Client: The target is the toxin HigB-2 from Pirellulaceae.

Target sequence: MDGDELLYFVYLDEFQDDWKSIYSDDSDELSLWALEMLIMSDPEGPPIVAGTGGLRKVRFAIAESDQGKSGGVRVCYAYFAEYHIILMMMAYPKNRKDNLSANDKAGIKKYLAITEKWLEQKSRRKPRG

Starting binder: MKSLKELAEELIEEAIEEIEKHPEDEGTIAVVYLAKIAEAIKKKKGYNFTPYEVYRVVKEASGGKLIEELVVKDAIKAADVLVEKAQ

In silico complex, binder last:
């Protein structure tokens, strides 16, 4: 039961732009709260997208939309469990984006590998002891 | 002038209406409306919940369910706890 560790959410600029374009009304912050709670409850639930080195995709329902009932938002994130970090990378409505290309996946894989090396170095390099 | 309890009840009623339209999304809808309740509390009383605090209330109220497993009954319990903490 007790997997209640506080997770630190880090938002890439692309995610922030995506979220604002989807929730351009005054509900964007409240919807983000719900998304964080969804991810916190099961950060490893979505399987890693093959070829990405750690990208996970979760479905988040749009609670209210005048754009028709589009069936939700896809959110892509990475979970660095050793560091208690969730990296929020992109979001898009279901009807707008189908699949990542092989080139996209390779770029994500490089980015996540670099990010993990950076996190590892930061966690070991505590010069104040 | 509406009480925090009345405001929370109205938001739960809205959640139920949304859940009826999209029953497959019951858990996600529930937490969206709990976030709306937290915002209403902030506006009326100035009490600021963090997303983590709301999550912990939900987890306790549901007996440890994943968000995707929540039902509206869990959200009602969580809402009552949020209102109590803010008074």
């Amino acid at each position: 039961m007790d997997g209640d560790e506080l997770l630190y959410f880090v938002y890439l600029d692309e995610f922030q732009d995506d979220w604002k374009s989807i929730y351009s009304d005054d509900s964007d912050e409240l919807s983000l709260w719900a998304l964080e709670m969804l991810i916190m409850s099961d950060p490893e639930g979505p399987p890693i997208v093959a070829g990405t080195g750690g990208l996970r995709k979760v479905r988040f329902a749009i609670a209210e939309s005048d754009q028709g009932k589009s069936g939700g938002v896809r959110v892509c994130y990475a979970y660095f469990a050793e560091y208690h970090i969730i990296l929020m990378m992109m979001a898009y409505p279901k009807n707008r984006k189908d699949n990542l290309s092989a080139n996209d996946k390779a770029g994500i894989k490089k980015y996540l590998a670099i990010t993990e090396k950076w996190l590892e170095q930061k966690s070991r390099r505590k010069p104040r002891g | 002038m509406k009480s925090l309890k009345e405001l929370a009840e109205e938001l739960i009623e809205e959640a139920i209406e949304e859940i009826e339209k999209h029953p497959e999304d019951e858990g996600t809808i529930a937490v969206v409306y709990l976030a709306k309740i937290a915002e209403a509390i902030k506006k009326k009383k100035g009490y600021n919940f963090t997303p983590y605090e709301v999550y912990r209330v939900v987890k306790e109220a549901s007996g440890g369910k994943l968000i995707e497993e929540l039902v509206v009954k869990d959200a009602i319990k969580a809402a009552d706890v949020l209102v109590e903490k803010a008074q």

Consultant: Every structure and outcome here is a computed prediction, unconfirmed by experiment.

Client: What does V31A do in the binder's second helix?

Consultant: The design ranks higher than the start and becomes the parent. Valine lies against the target's A34 and M37, while alanine touches only A34. A smaller side chain may let the helices settle together more comfortably, even with less contact of its own.

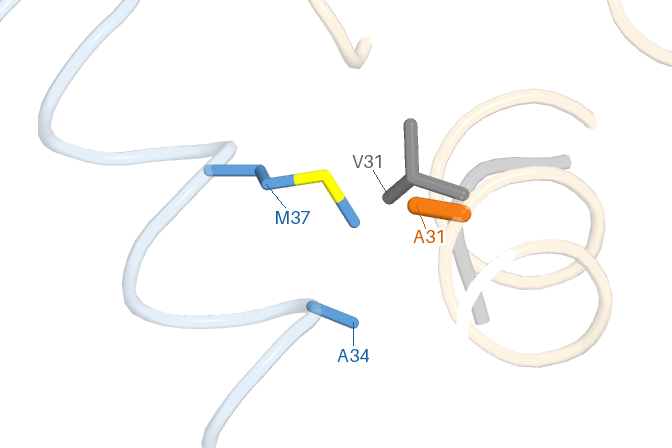
V31A beside target A34 and M37, with the old side chain in gray, the new in orange and target residues in blue. Here and below, any dashes link polar atoms that lie close in one sampled model; only those that persist from model to model count as bonds in the text.

Client: And D25R, in the loop before that helix?

Consultant: It is predicted to impair binding, so D25 stays. Aspartate forms a salt bridge with the target's R59. Arginine keeps the contact with target A61 and hydrogen-bonds to the backbone of target I62, but that apparently cannot make up for the lost charge pair.

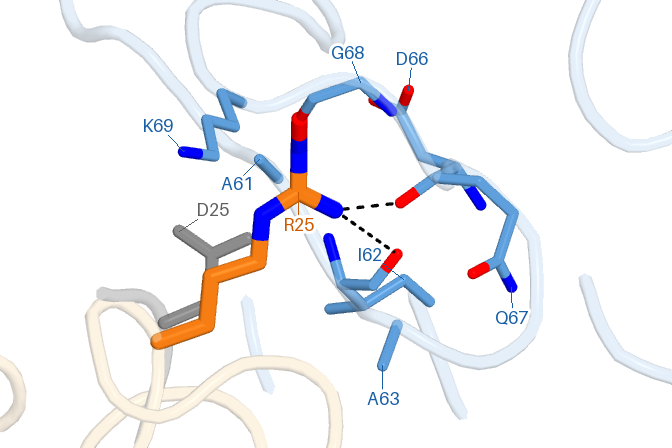
D25R with target A61, I62, A63 and K69.

Client: What about P51V in the third helix?

Consultant: Predicted affinity rises, and the edit is carried forward. Both residues rest on the target's W33, so the contacts offer no explanation. Valine might fit the indole ring better or relax the backbone constraint that proline imposes.

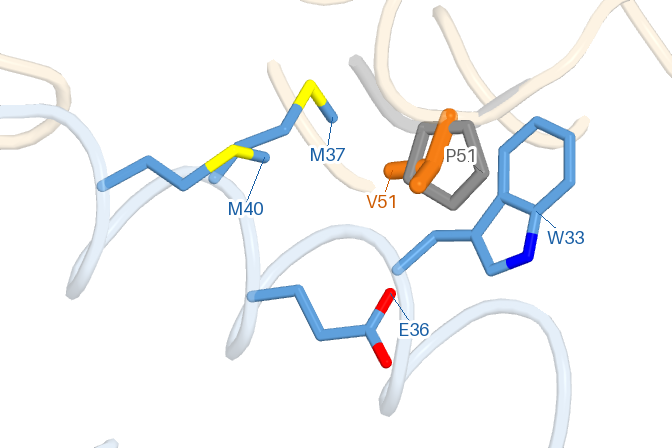
P51V with target W33, E36, M37 and M40.

Client: How does V32Y fare in the second helix?

Consultant: It ranks higher, giving a new parent with V31A/P51V/V32Y. Valine only grazes the target's A34 and I62, whereas tyrosine reaches its L30, S31, I62 and E64. The ring seems to fill space that valine leaves open. Elsewhere, the binder's Y55 gains a hydrogen bond to the backbone of target S41.

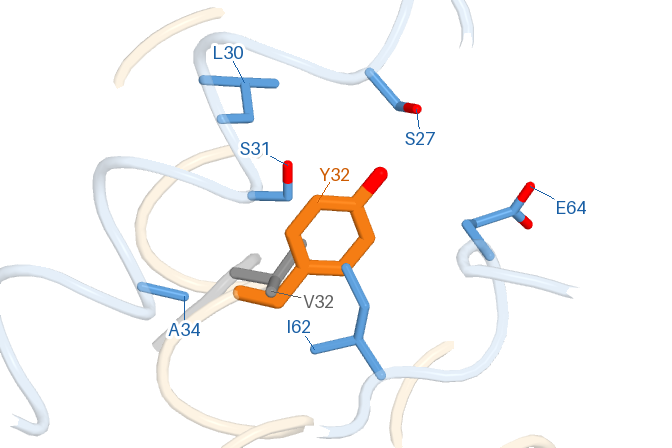
V32Y with target L30, S31, I62 and E64.

Client: What happens with V54I in the third helix?

Consultant: The ranking holds about level, and the parent keeps valine. Either side chain sits against the target's W33 and M37, so the extra carbon finds no new partner.

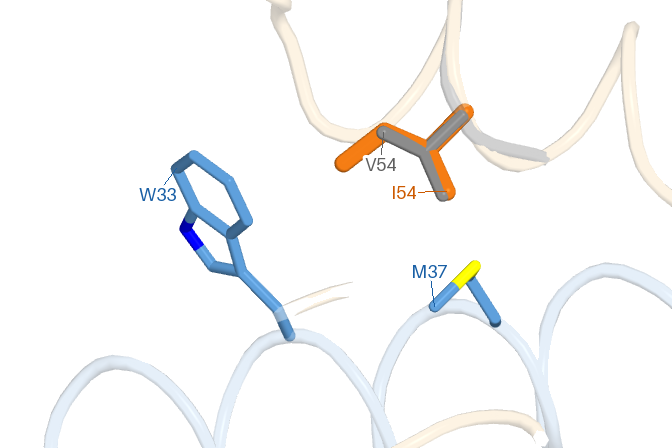
V54I with target W33 and M37.

Client: And I29V in the second helix?

Consultant: Predicted affinity is about the same, so I29 remains. Isoleucine just brushes the target's A61, I62 and A63, and valine brushes only I62. Such marginal contact probably leaves little to lose.

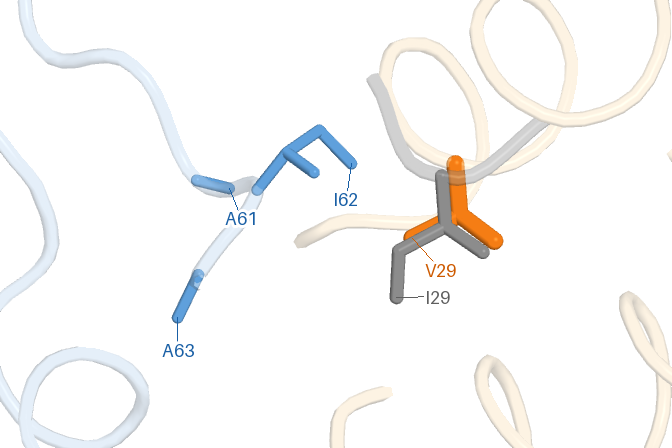
I29V with target A61, I62 and A63.

Client: What does Y52S do in the third helix?

Consultant: It ranks far lower and is dropped. Tyrosine nestles against the target's L6 and M40 and hydrogen-bonds to the backbone of its L7. Serine retains only L6, and the binder's Y55 also loses its bond to target S41. Serine has a hydroxyl too, but presumably lacks the reach and surface the ring provides.

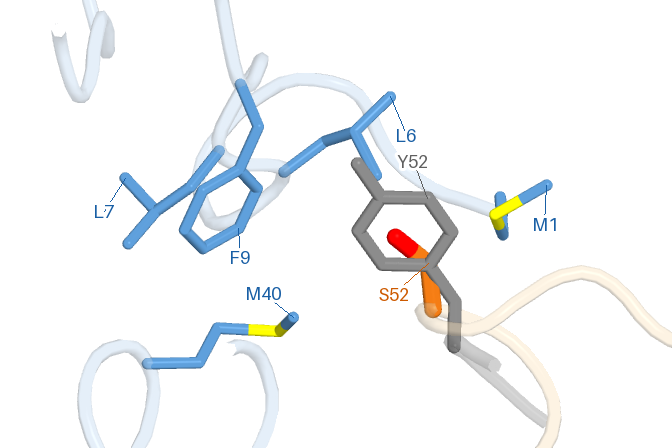
Y52S with target L6, L7, F9 and M40.

Client: How about E39K in the second helix?

Consultant: It ranks about even with the parent and is not kept. Glutamate touches the target's L30, and lysine adds target W33 and a salt bridge to target E29. Some binder contacts nearby disappear, including A35 with target L30. Those losses may offset the gain, or an exposed salt bridge may simply be worth little.

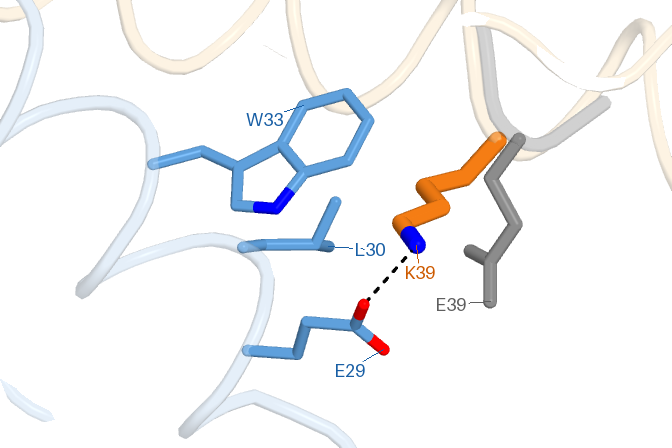
E39K with target E29, L30 and W33.

Client: What comes of Y32K?

Consultant: Predicted affinity falls, so tyrosine stays. Lysine still meets the target's I62 and forms a salt bridge with its E64, but leaves its L30 and S31. The charge pair seems a poor trade for the ring's broad coverage.

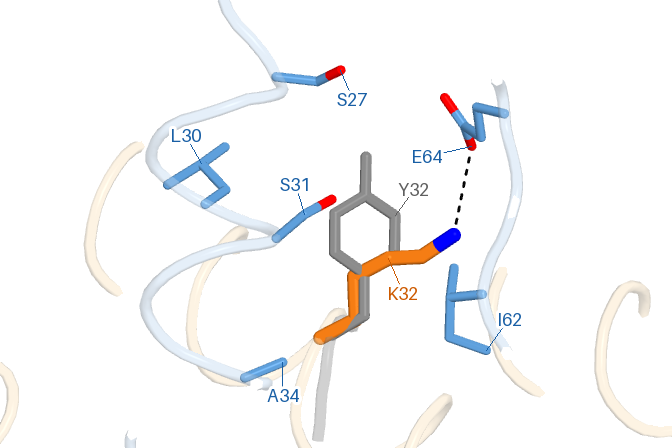
Y32K with target L30, S31, I62 and E64.

Client: And Y32I?

Consultant: This design ranks lower and is set aside. Isoleucine contacts the target's A34 and F60 in place of its L30, S31, I62 and E64. Hydrophobic character alone appears insufficient without tyrosine's length and shape.

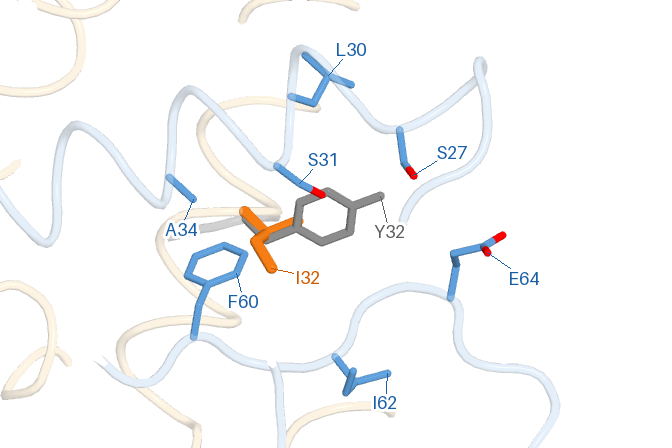
Y32I with target L30, A34, F60, I62 and E64.

Client: What about Y32T?

Consultant: It is predicted to impair binding, and the parent stands. Of tyrosine's target partners, threonine keeps only I62, and the binder's Y55 loses its hydrogen bond to target S41. Valine, lysine, isoleucine and threonine all trail tyrosine here, which suggests the site suits a large, flat side chain.

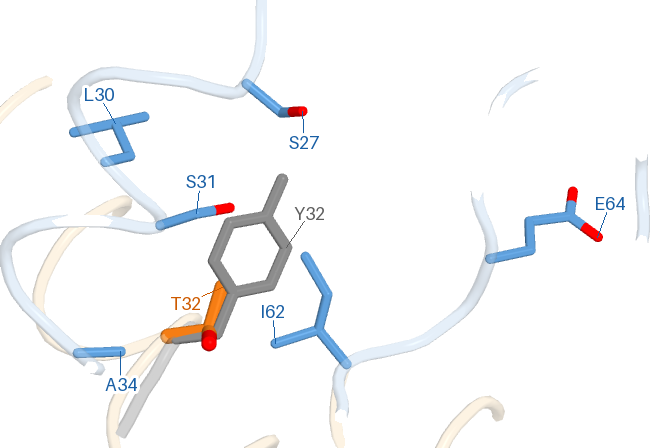
Y32T with target L30, S31, I62 and E64.

Client: How does Y52N compare with the parent?

Consultant: Predicted affinity falls sharply, so Y52 is retained. Like serine, asparagine touches only the target's L6, giving up target M40 and the backbone bond to target L7. The binder's Y55 again loses its bond to target S41. Short polar groups seem unable to replace tyrosine, though these designs do not separate the value of its ring from that of its hydroxyl.

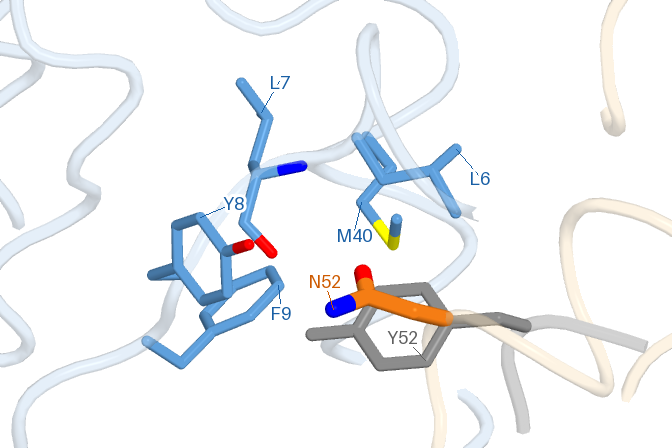
Y52N with target L6, L7, F9 and M40.

Client: What does K36R do in the second helix?

Consultant: The ranking hardly moves, and lysine stays. Both side chains are long and positively charged, and both lean on the target's L30, so they probably do the same job.

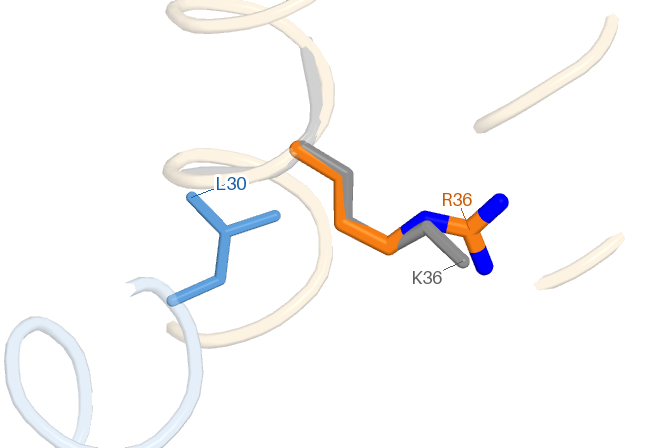
K36R with target L30.

Client: And A31Y?

Consultant: It ranks far lower and is discarded. Tyrosine keeps the target's A34 and regains its M37, but the binder's T28 loses target L38, and the binder's Y55 and L66 lose their contacts with target S41. The ring may wedge the surfaces apart. That would fit the order at this position, with alanine ahead of both valine and tyrosine.

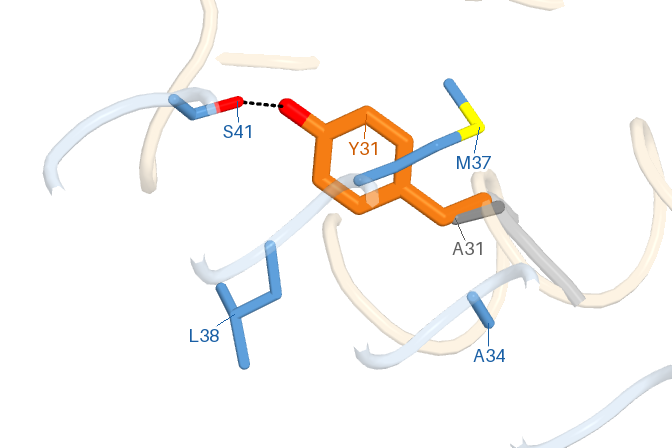
A31Y with target A34, M37, L38 and S41.

Client: What happens with R56G in the third helix?

Consultant: Predicted affinity is essentially unchanged, and the parent keeps R56. Arginine only skims the target's L6, and glycine makes no lasting contact. The arginine's salt bridge to target D4 in the starting design is already absent in the parent, so removing the side chain probably costs the interface little.

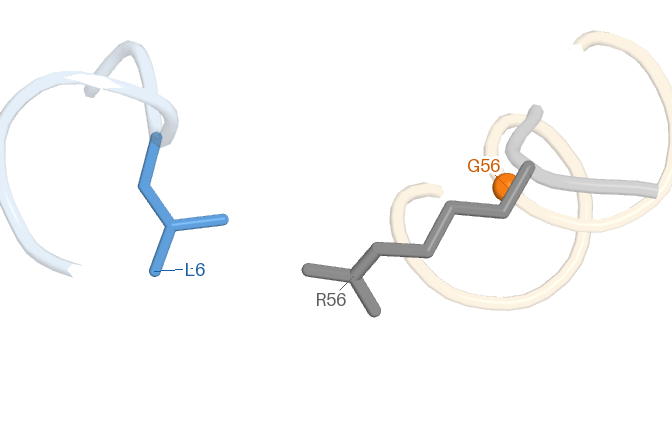
R56G with target L6.

Client: How about E68N, in the loop after that helix?

Consultant: It ranks roughly level and is not adopted. Glutamate sits near the target's D42, a like charge, while neutral asparagine touches target L38. Removing that pairing brings no clear benefit, suggesting any repulsion is weak.

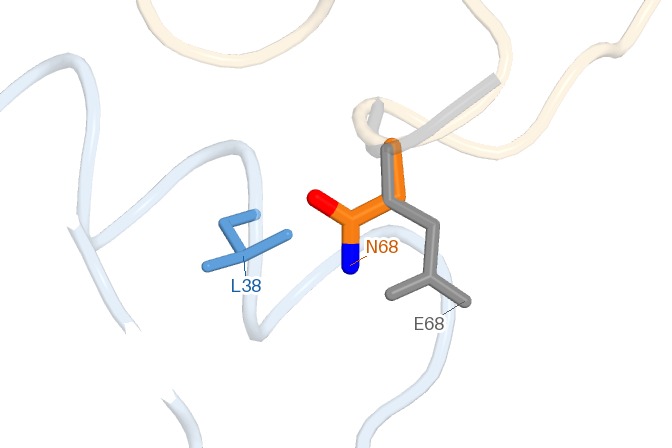
E68N with target L38.

Client: And E24D, in the loop before the second helix?

Consultant: There is no real change in rank, so E24 stays. Glutamate makes only glancing contact with the target's R59, and the shorter aspartate has no steady partner. The binder's neighboring D25 appears to be the acid that matters here.

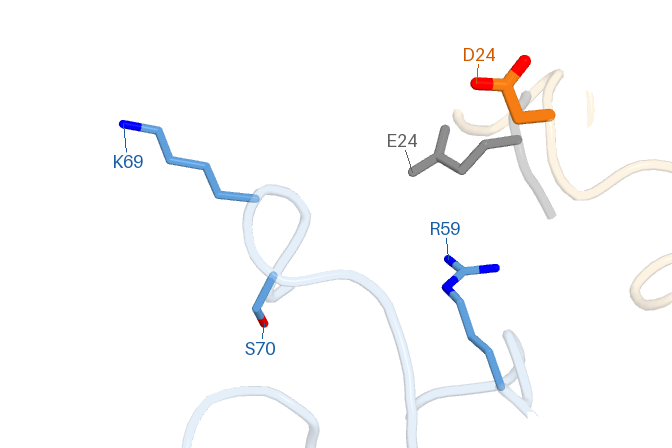
E24D with target R59, K69 and S70.

Client: What does E18M do in the first helix?

Consultant: Predicted affinity stays about where it is, and the edit is not kept. Glutamate rests against the target's A63, which methionine scarcely reaches. Neither charge nor hydrophobicity seems to count for much at this edge of the interface.

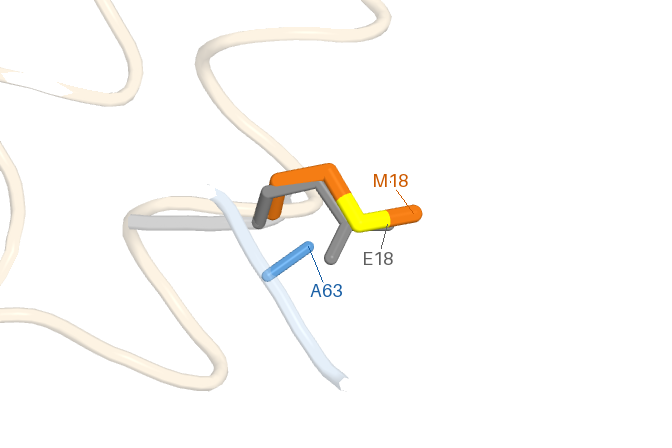
E18M with target A63.

Client: Which design is best overall?

Consultant: The one with V31A/P51V/V32Y, which ranks far higher than the start and has a confidently predicted interface.

Final binder: MKSLKELAEELIEEAIEEIEKHPEDEGTIAAYYLAKIAEAIKKKKGYNFTVYEVYRVVKEASGGKLIEELVVKDAIKAADVLVEKAQ

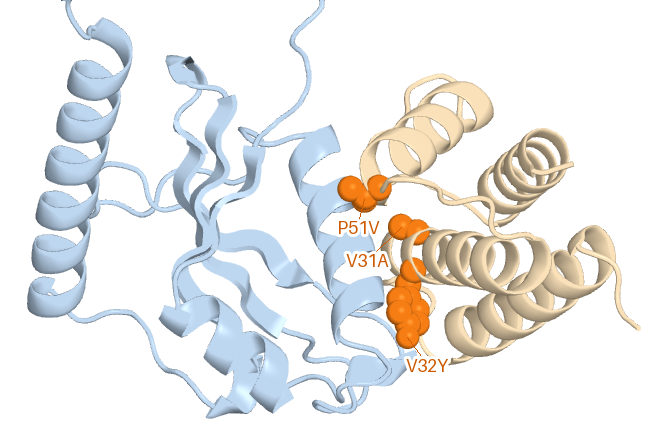
The whole final complex, with the target in pale blue, the binder in pale orange and the side chains changed by V31A/P51V/V32Y as orange spheres.

Client: What does this target want from a binder?

Consultant: The predictions favor well-placed aromatic rings around a closely fitted hydrophobic center. Binder position 52 favors tyrosine, covering the target's L6 and M40 and bonding to the backbone of its L7. Position 32 also favors tyrosine, spanning target L30, S31, I62 and E64. Position 31 does best small, with alanine facing target A34. Valine beats proline at 51 against target W33, and aspartate at 25 pairs with target R59.

The binder's V54 covers target W33 and M37, and isoleucine serves about as well. Its T28, Y55 and I67 also make extensive contact in the models, but no edit tests their importance. The edits tried at binder positions 18, 24, 29, 36, 39, 56 and 68 make little difference.

The predictions argue most strongly against bulk at binder position 31 and short polar residues at 52. They also disfavor reversing the charge at 25 and replacing the ring at 32, even in exchange for a salt bridge.